Researcher: The binder covers a surface of bacterial thymidylate synthase made of exposed strands and neighbouring helices.

The target sequence is: MIELTTKIVQTPEILAASVDDETMAMDLESNNYYGMGRVGSHIWELLEQPLTIVELCSTLQKKFEVDSETCQRDVLPFVQQLVDEKLVRIVKA

The starting minibinder, 90 residues long, is: SRKKKLKKQIKEVLKEMTKIFKILAAAEEDGANLNIVKATKNAAELIPLAKLEKKKKEFKKISEKTRKELLKELLKFMEEADKLAEKLKQ

A model of the two together, with the target as the first chain:
């Protein structure tokens, strides 16, 4: 269960390709495939470097009309799902 | 190298899958935005894992026949990517 200040980053073994703002990813270890929509694709791309939910939302607010509380409430379960599927990993301090 | 070339080939297949995913995502009837889905090979279906976008999106209605054809093509590309990934592991 991640928190707003947990740093998260893409798992290195995931291959992904994007067309416009949509992404398909493949986990080479499990052969699972994932499609990510416009906002999800953007979050995925941002996580090429370690970021917290707070940092993700700060960047997303530059593109989307959403307040911080709404963004954090909505993005946290999405990123938690990415962690659960092992598409991203937690970076320990 | 051989591994770099194989990874490039897999990414080319993923691009084709993304084009199909874009059409399927745009055609969602319930208006829910797809944030992340897991593609299953068993029933040729997309399993929504999380929703993020709550704004109405422009969507293009497609027939159930067309939807099934697109899912079948998606599965065909997944099989192709699986074969390339197997070569990569060898």
């Amino acid at each position: 269960m991640i928190e707003l200040t947990t740093k998260i980053v893409q798992t290195p073994e995931i291959l992904a390709a994007s067309v416009d703002d949509e992404t398909m990813a493949m986990d080479l270890e499990s052969n699972n495939y994932y499609g990510m929509g416009r906002v999800g694709s953007h979050i995925w791309e941002l996580l090429e470097q370690p970021l917290t939910i707070v940092e993700l939302c700060s960047t997303l607010q530059k593109k989307f009309e959403v307040d911080s509380e709404t963004c954090q409430r909505d993005v946290l379960p999405f990123v938690q799902q990415l962690v659960d599927e092992k598409l991203v990993r937690i970076v320990k301090a | 190298s051989r591994k770099k070339k194989l990874k490039k080939q897999i990414k080319e297949v993923l691009k084709e899958m993304t084009k199909i995913f874009k059409i399927l995502a745009a055609a969602e009837e319930d208006g829910a935005n797809l944030n992340i889905v897991k593609a299953t090979k068993n029933a040729a279906e997309l399993i929504p894992l999380a929703k993020l976008e709550k704004k109405k999106k422009e969507f293009k209605k497609i027939s159930e026949k067309t939807r099934k054809e697109l899912l079948k093509e998606l599965l065909k590309f997944m099989e192709e990517a699986d074969k390339l990934a197997e070569k990569l592991k060898q």

How do they meet?

Modeller: Two binder helices lie against the target's strands, and a binder strand pairs with the target's backbone. Every structure and outcome here is computed, not measured.

Researcher: How does the binder variant with I to K at position 36 and A to G at position 50 compare with the start?

Modeller: Predicted affinity is similar, so the start remains the incumbent. Both strand positions leave target F78, position 36 also leaves Y34 and M36, and some backbone pairing goes. The pose shifts, and the contacts don't explain the tolerance.

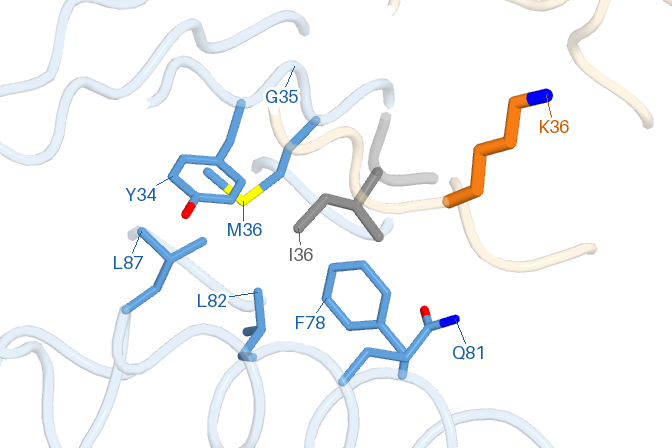
I to K at position 36, old side chain gray and new orange, with target residues including Y34, M36 and F78 in blue. Here and below, any dashes link polar atoms that lie close in one sampled model; the description keeps to bonds found in a majority of the models.

Researcher: Is K to S at position 41 worth making?

Modeller: Not for binding; no change is expected. This loop lysine only grazes target N31, so little seems lost when serine makes no lasting contact.

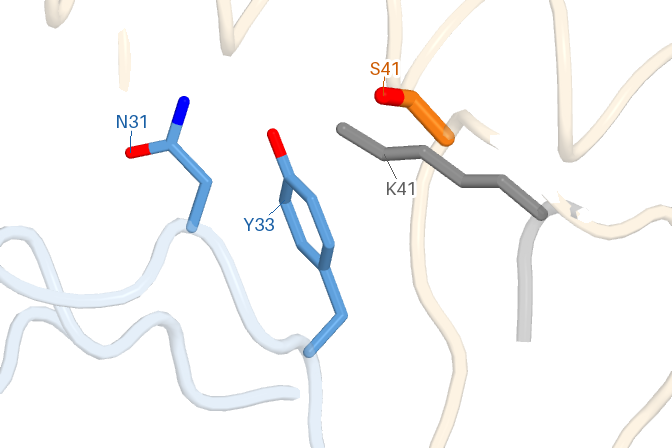
K to S at position 41, with target N31 and Y33.

Researcher: Claim: F to E at position 21, K to N at 54 and K to Y at 57 improve binding. Agree?

Modeller: Disagree; predicted binding is about equal. Binder E21 keeps target M24 but loses G35 through G37 and sits near like-charged E22. Binder Y57 replaces a repulsion with packing against target R38, possibly compensating. Position 54 stays unengaged.

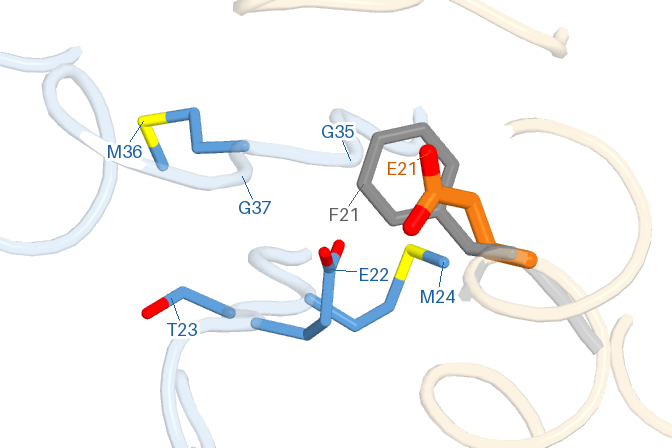
F to E at position 21, with target E22, M24 and M36.

Researcher: Do L to A at position 14 and M to R at 17 strengthen or weaken binding?

Modeller: They are predicted to weaken it greatly. The original first-helix residues together cover target L15, A16, M24, M26 and Y33. Removing bulk and adding charge probably spoils this hydrophobic patch, but no reliable pose emerges, and neither mutation can be blamed alone.

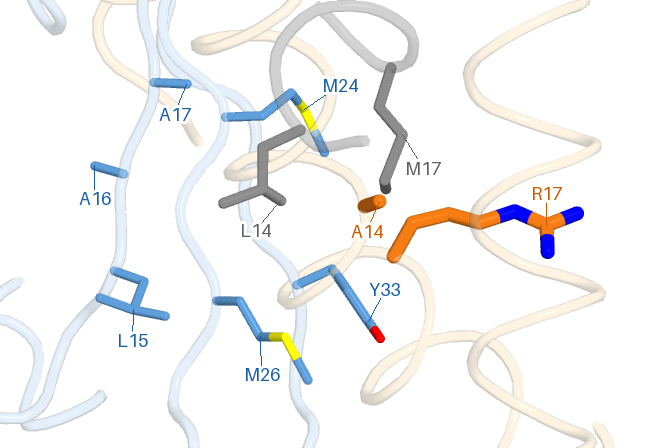
L to A at position 14 and M to R at 17, laid onto the earlier pose, with target L15, M24, M26 and Y33.

Researcher: How does K to Y at position 19 compare with the incumbent?

Modeller: It matches it closely in predicted affinity. Either side chain rests against target V19.

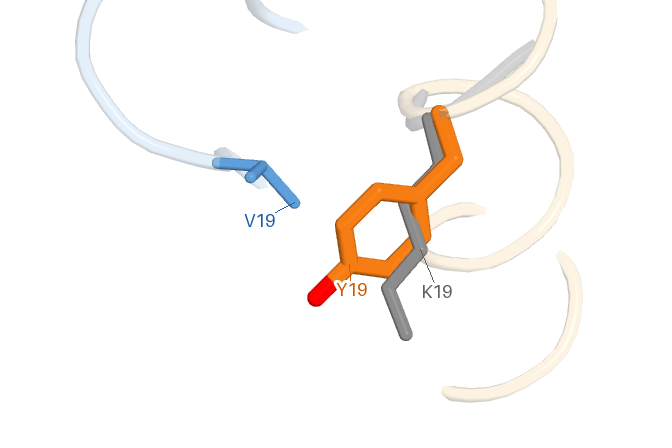
K to Y at position 19, with target V19.

Researcher: What about T to W at position 18, F to I at 21 and K to R at 38? Worth it?

Modeller: No change in binding is expected. Binder W18 loses threonine's hydrogen bonds to the target backbone but bonds to target E22 and covers G35 and M36, which the smaller I21 vacates. Binder R38 preserves the salt bridge to target E85.

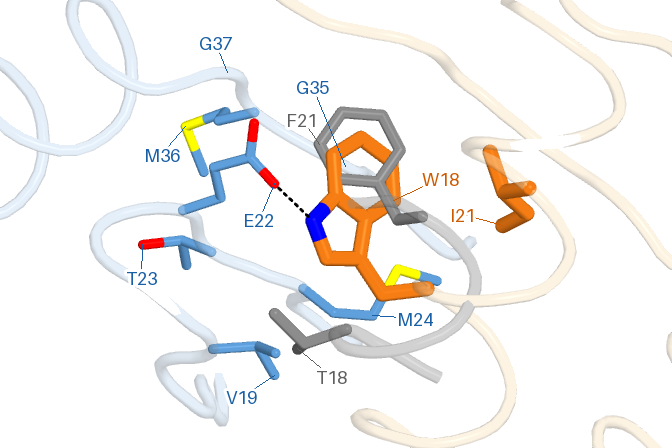
T to W at position 18 and F to I at 21, with target E22, M24, G35 and M36.

Researcher: Claim: N to Y at position 35, K to D at 55 and A to N at 85 make a better binder. Agree?

Modeller: Agree; predicted binding improves, and this becomes the incumbent. Binder Y35 keeps its backbone pairing with target G37 and adds a hydrogen bond to E22. Where alanine hardly reaches, binder N85 packs against target M26 and L28 and hydrogen-bonds to N31 and the L28 backbone. Position 55 has no stable contact either way. The credit cannot be apportioned.

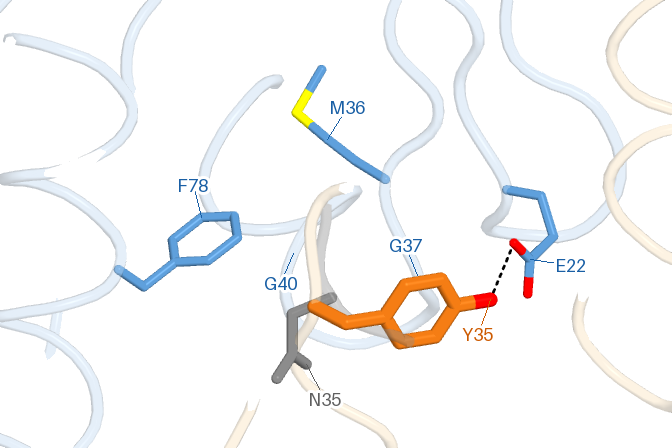
N to Y at position 35, with target E22 and G37.

Researcher: Do L to I at position 14 and V to S at 37 strengthen or weaken binding?

Modeller: Neither; predicted binding holds. Isoleucine covers much the same hydrophobic patch, trading target Y33 for A17. Position 37 pairs with target G35 through its backbone, which serine also supplies.

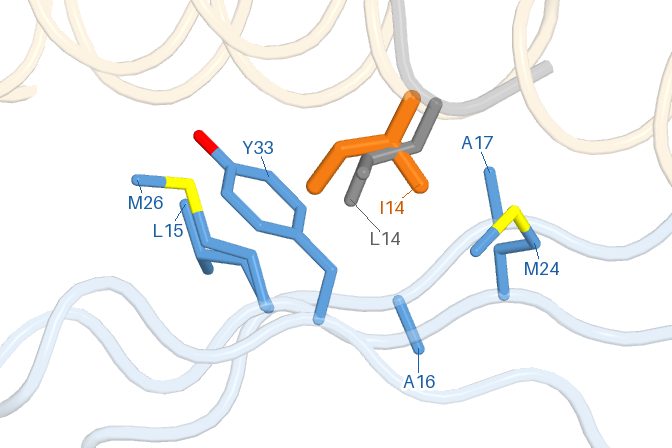
L to I at position 14, with target L15, A17, M24 and M26.

Researcher: How does the variant with L to I at position 34 and A to W at 39 compare?

Modeller: It is modelled as about level with the incumbent. Position 34 keeps target F78 and exchanges V39 for I43. The tryptophan retains backbone pairing with target Y33 and adds packing there, without evident benefit.

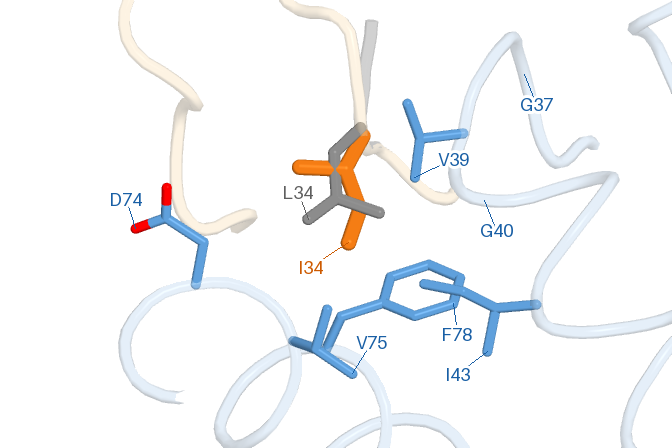
L to I at position 34, with target V39, I43 and F78.

Researcher: Is A to V at position 81 worthwhile?

Modeller: Probably, yes. A large gain is predicted, making this the incumbent. Both residues meet target M26 and Y33 from the second helix, and valine plausibly fills the space better. The binder strand also rearranges: its N33 now pairs with target G37 instead of V39, while its Y35 loses the bond to target E22.

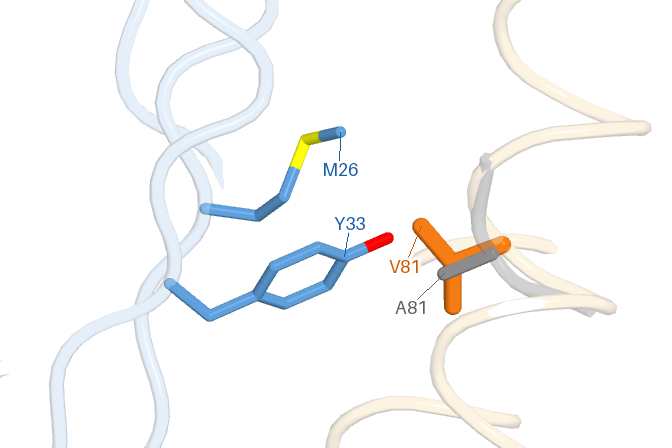
A to V at position 81, with target M26 and Y33.

Researcher: Claim: I to K at position 36 with K to F at 54 beats the incumbent. Agree?

Modeller: Agree, it is predicted to bind better, and both mutations carry forward. Binder K36 keeps target Y34 and adds N32. In the loop, F54 keeps the backbone bond to target D74, leaves T70 and reaches V39, V66 and C71. That nonpolar cluster should suit a ring, though its contribution isn't isolated.

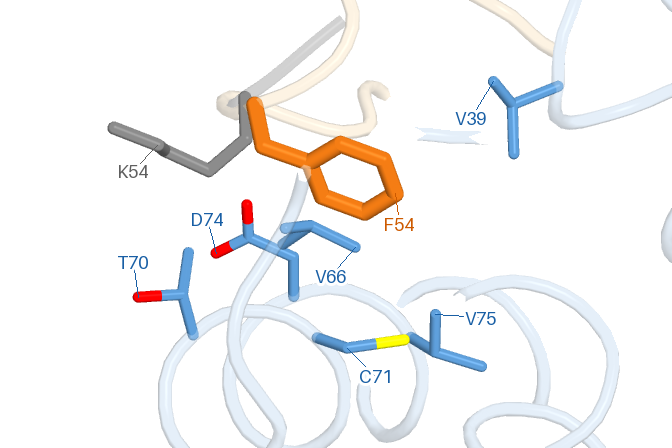
K to F at position 54, with target V39, V66, C71 and D74.

Researcher: Which way do F to W at position 21, A to L at 50 and M to Y at 78 move binding?

Modeller: They are predicted to weaken it sharply. Position 21 loses target E22 and M36, position 50 loses target F78 and Q81, and position 78 loses its backbone bond to target Y33. Pairing with target G37 also goes. Together, the larger side chains may crowd the fit.

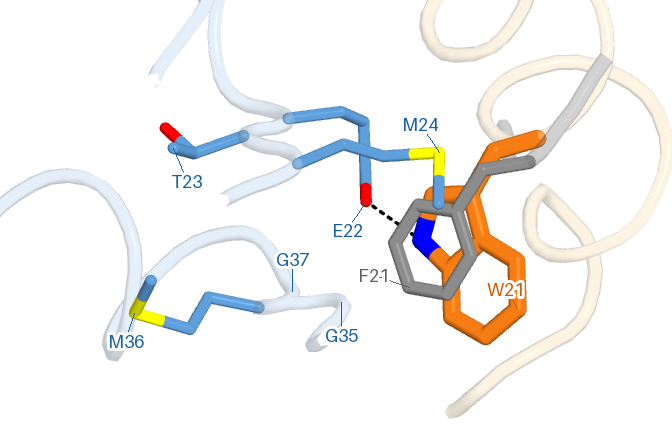
F to W at position 21, with target E22, M24, G35 and M36.

Researcher: How does D to Y at position 82 compare?

Modeller: Its computed affinity is close to the incumbent's. Aspartate hydrogen-bonds to target Y33, whereas tyrosine merely brushes Y33 and N31, suggesting those bonds are dispensable.

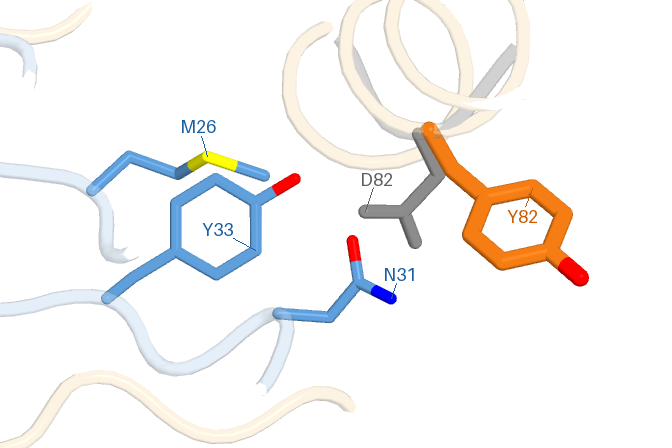
D to Y at position 82, with target M26, N31 and Y33.

Researcher: Would E to L at position 53 be worth it?

Modeller: Probably not; binding is predicted to fall steeply. The loop glutamate lies against target D74 and bonds to it through the backbone. Leucine loses both contacts, and the binder's bonds to target G37 and R38 disappear too. A hydrophobic residue here may favor a different loop shape.

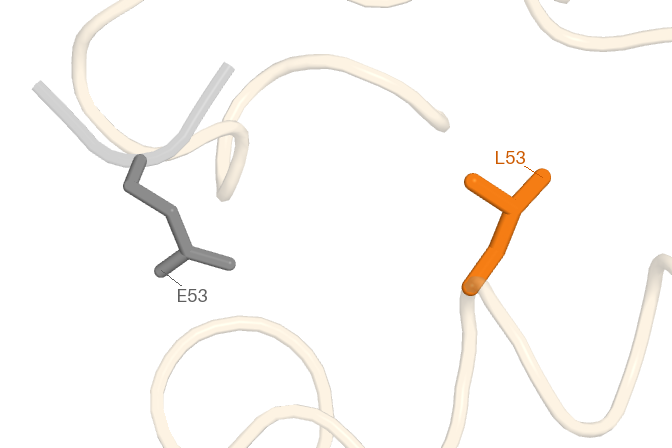
E to L at position 53, with the old binder laid onto the new pose and no target residue close enough to draw.

Researcher: Claim: T to I at position 18, E to L at 53 and N to L at 85 improve on the incumbent. Agree?

Modeller: Disagree; predicted binding is far worse. Position 18 loses hydrogen bonds to target A17 and M24, position 85 loses those to target L28 and N31, and position 53 again leaves target D74. The mutation at 53 is very costly alone, so the others need not be responsible.

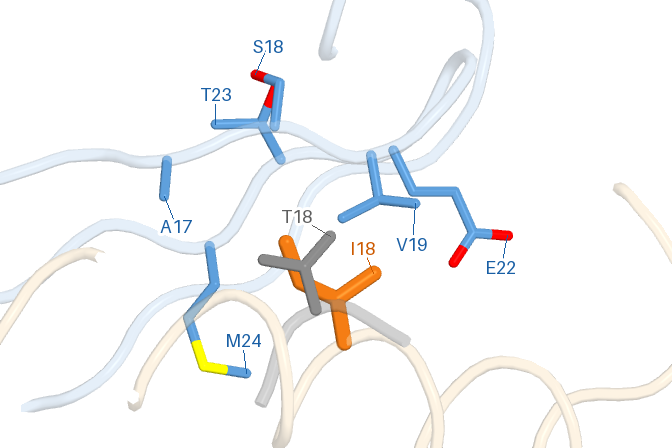
T to I at position 18, with target A17, V19 and M24.

Researcher: Do L to K at position 49 and N to L at 85 strengthen or weaken binding?

Modeller: Neither, by prediction. Binder K49 trades packing against target Y34, Q81 and E85 for a salt bridge with E85. Binder L85 loses its hydrogen bonds and only skims target M26, L28 and N31. Either the bridge compensates or those contacts matter little.

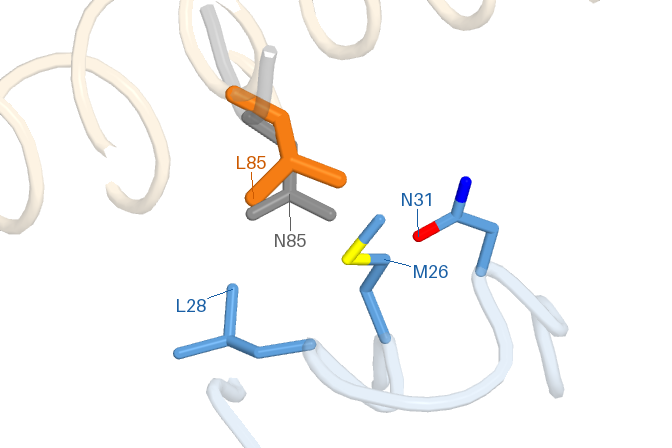
N to L at position 85, with target M26, L28 and N31.

Researcher: Which design is best overall?

Modeller: The incumbent carrying Y35, K36, F54, D55, V81 and N85, with a confidently modelled interface and far better predicted binding than the start.

Its sequence is: SRKKKLKKQIKEVLKEMTKIFKILAAAEEDGANLYKVKATKNAAELIPLAKLEFDKKEFKKISEKTRKELLKELLKFMEEVDKLNEKLKQ

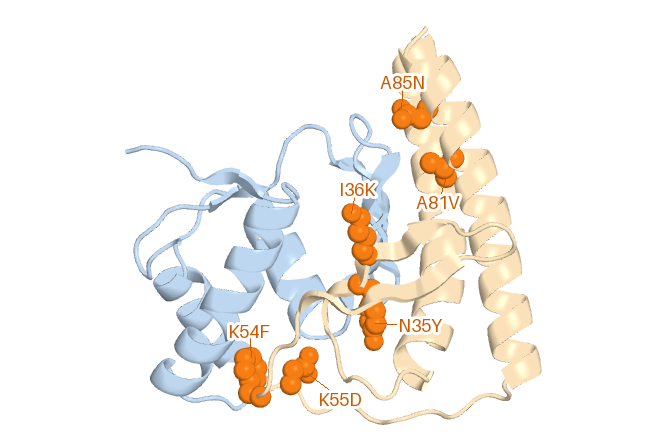
The final complex, target pale blue and binder pale orange, with side chains that differ from the start as orange spheres.

Researcher: What does this target want from a binder?

Modeller: The predictions favor hydrophobic cover over target M24, M26 and Y33: leucine or isoleucine at binder position 14, methionine at 17 and, most clearly, valine at 81. They also favor a strand whose backbone, at binder positions 33, 35 and 37, pairs with target G37, G35 and Y33.

Beside target D74, they favor keeping glutamate at binder position 53, probably with an aromatic residue at 54. Hydrogen-bonding side chains at binder positions 18, 82 and 85 appear more negotiable. They disfavor leucine at 53, shrinking 14 while charging 17, and enlarging 21, 50 and 78 together.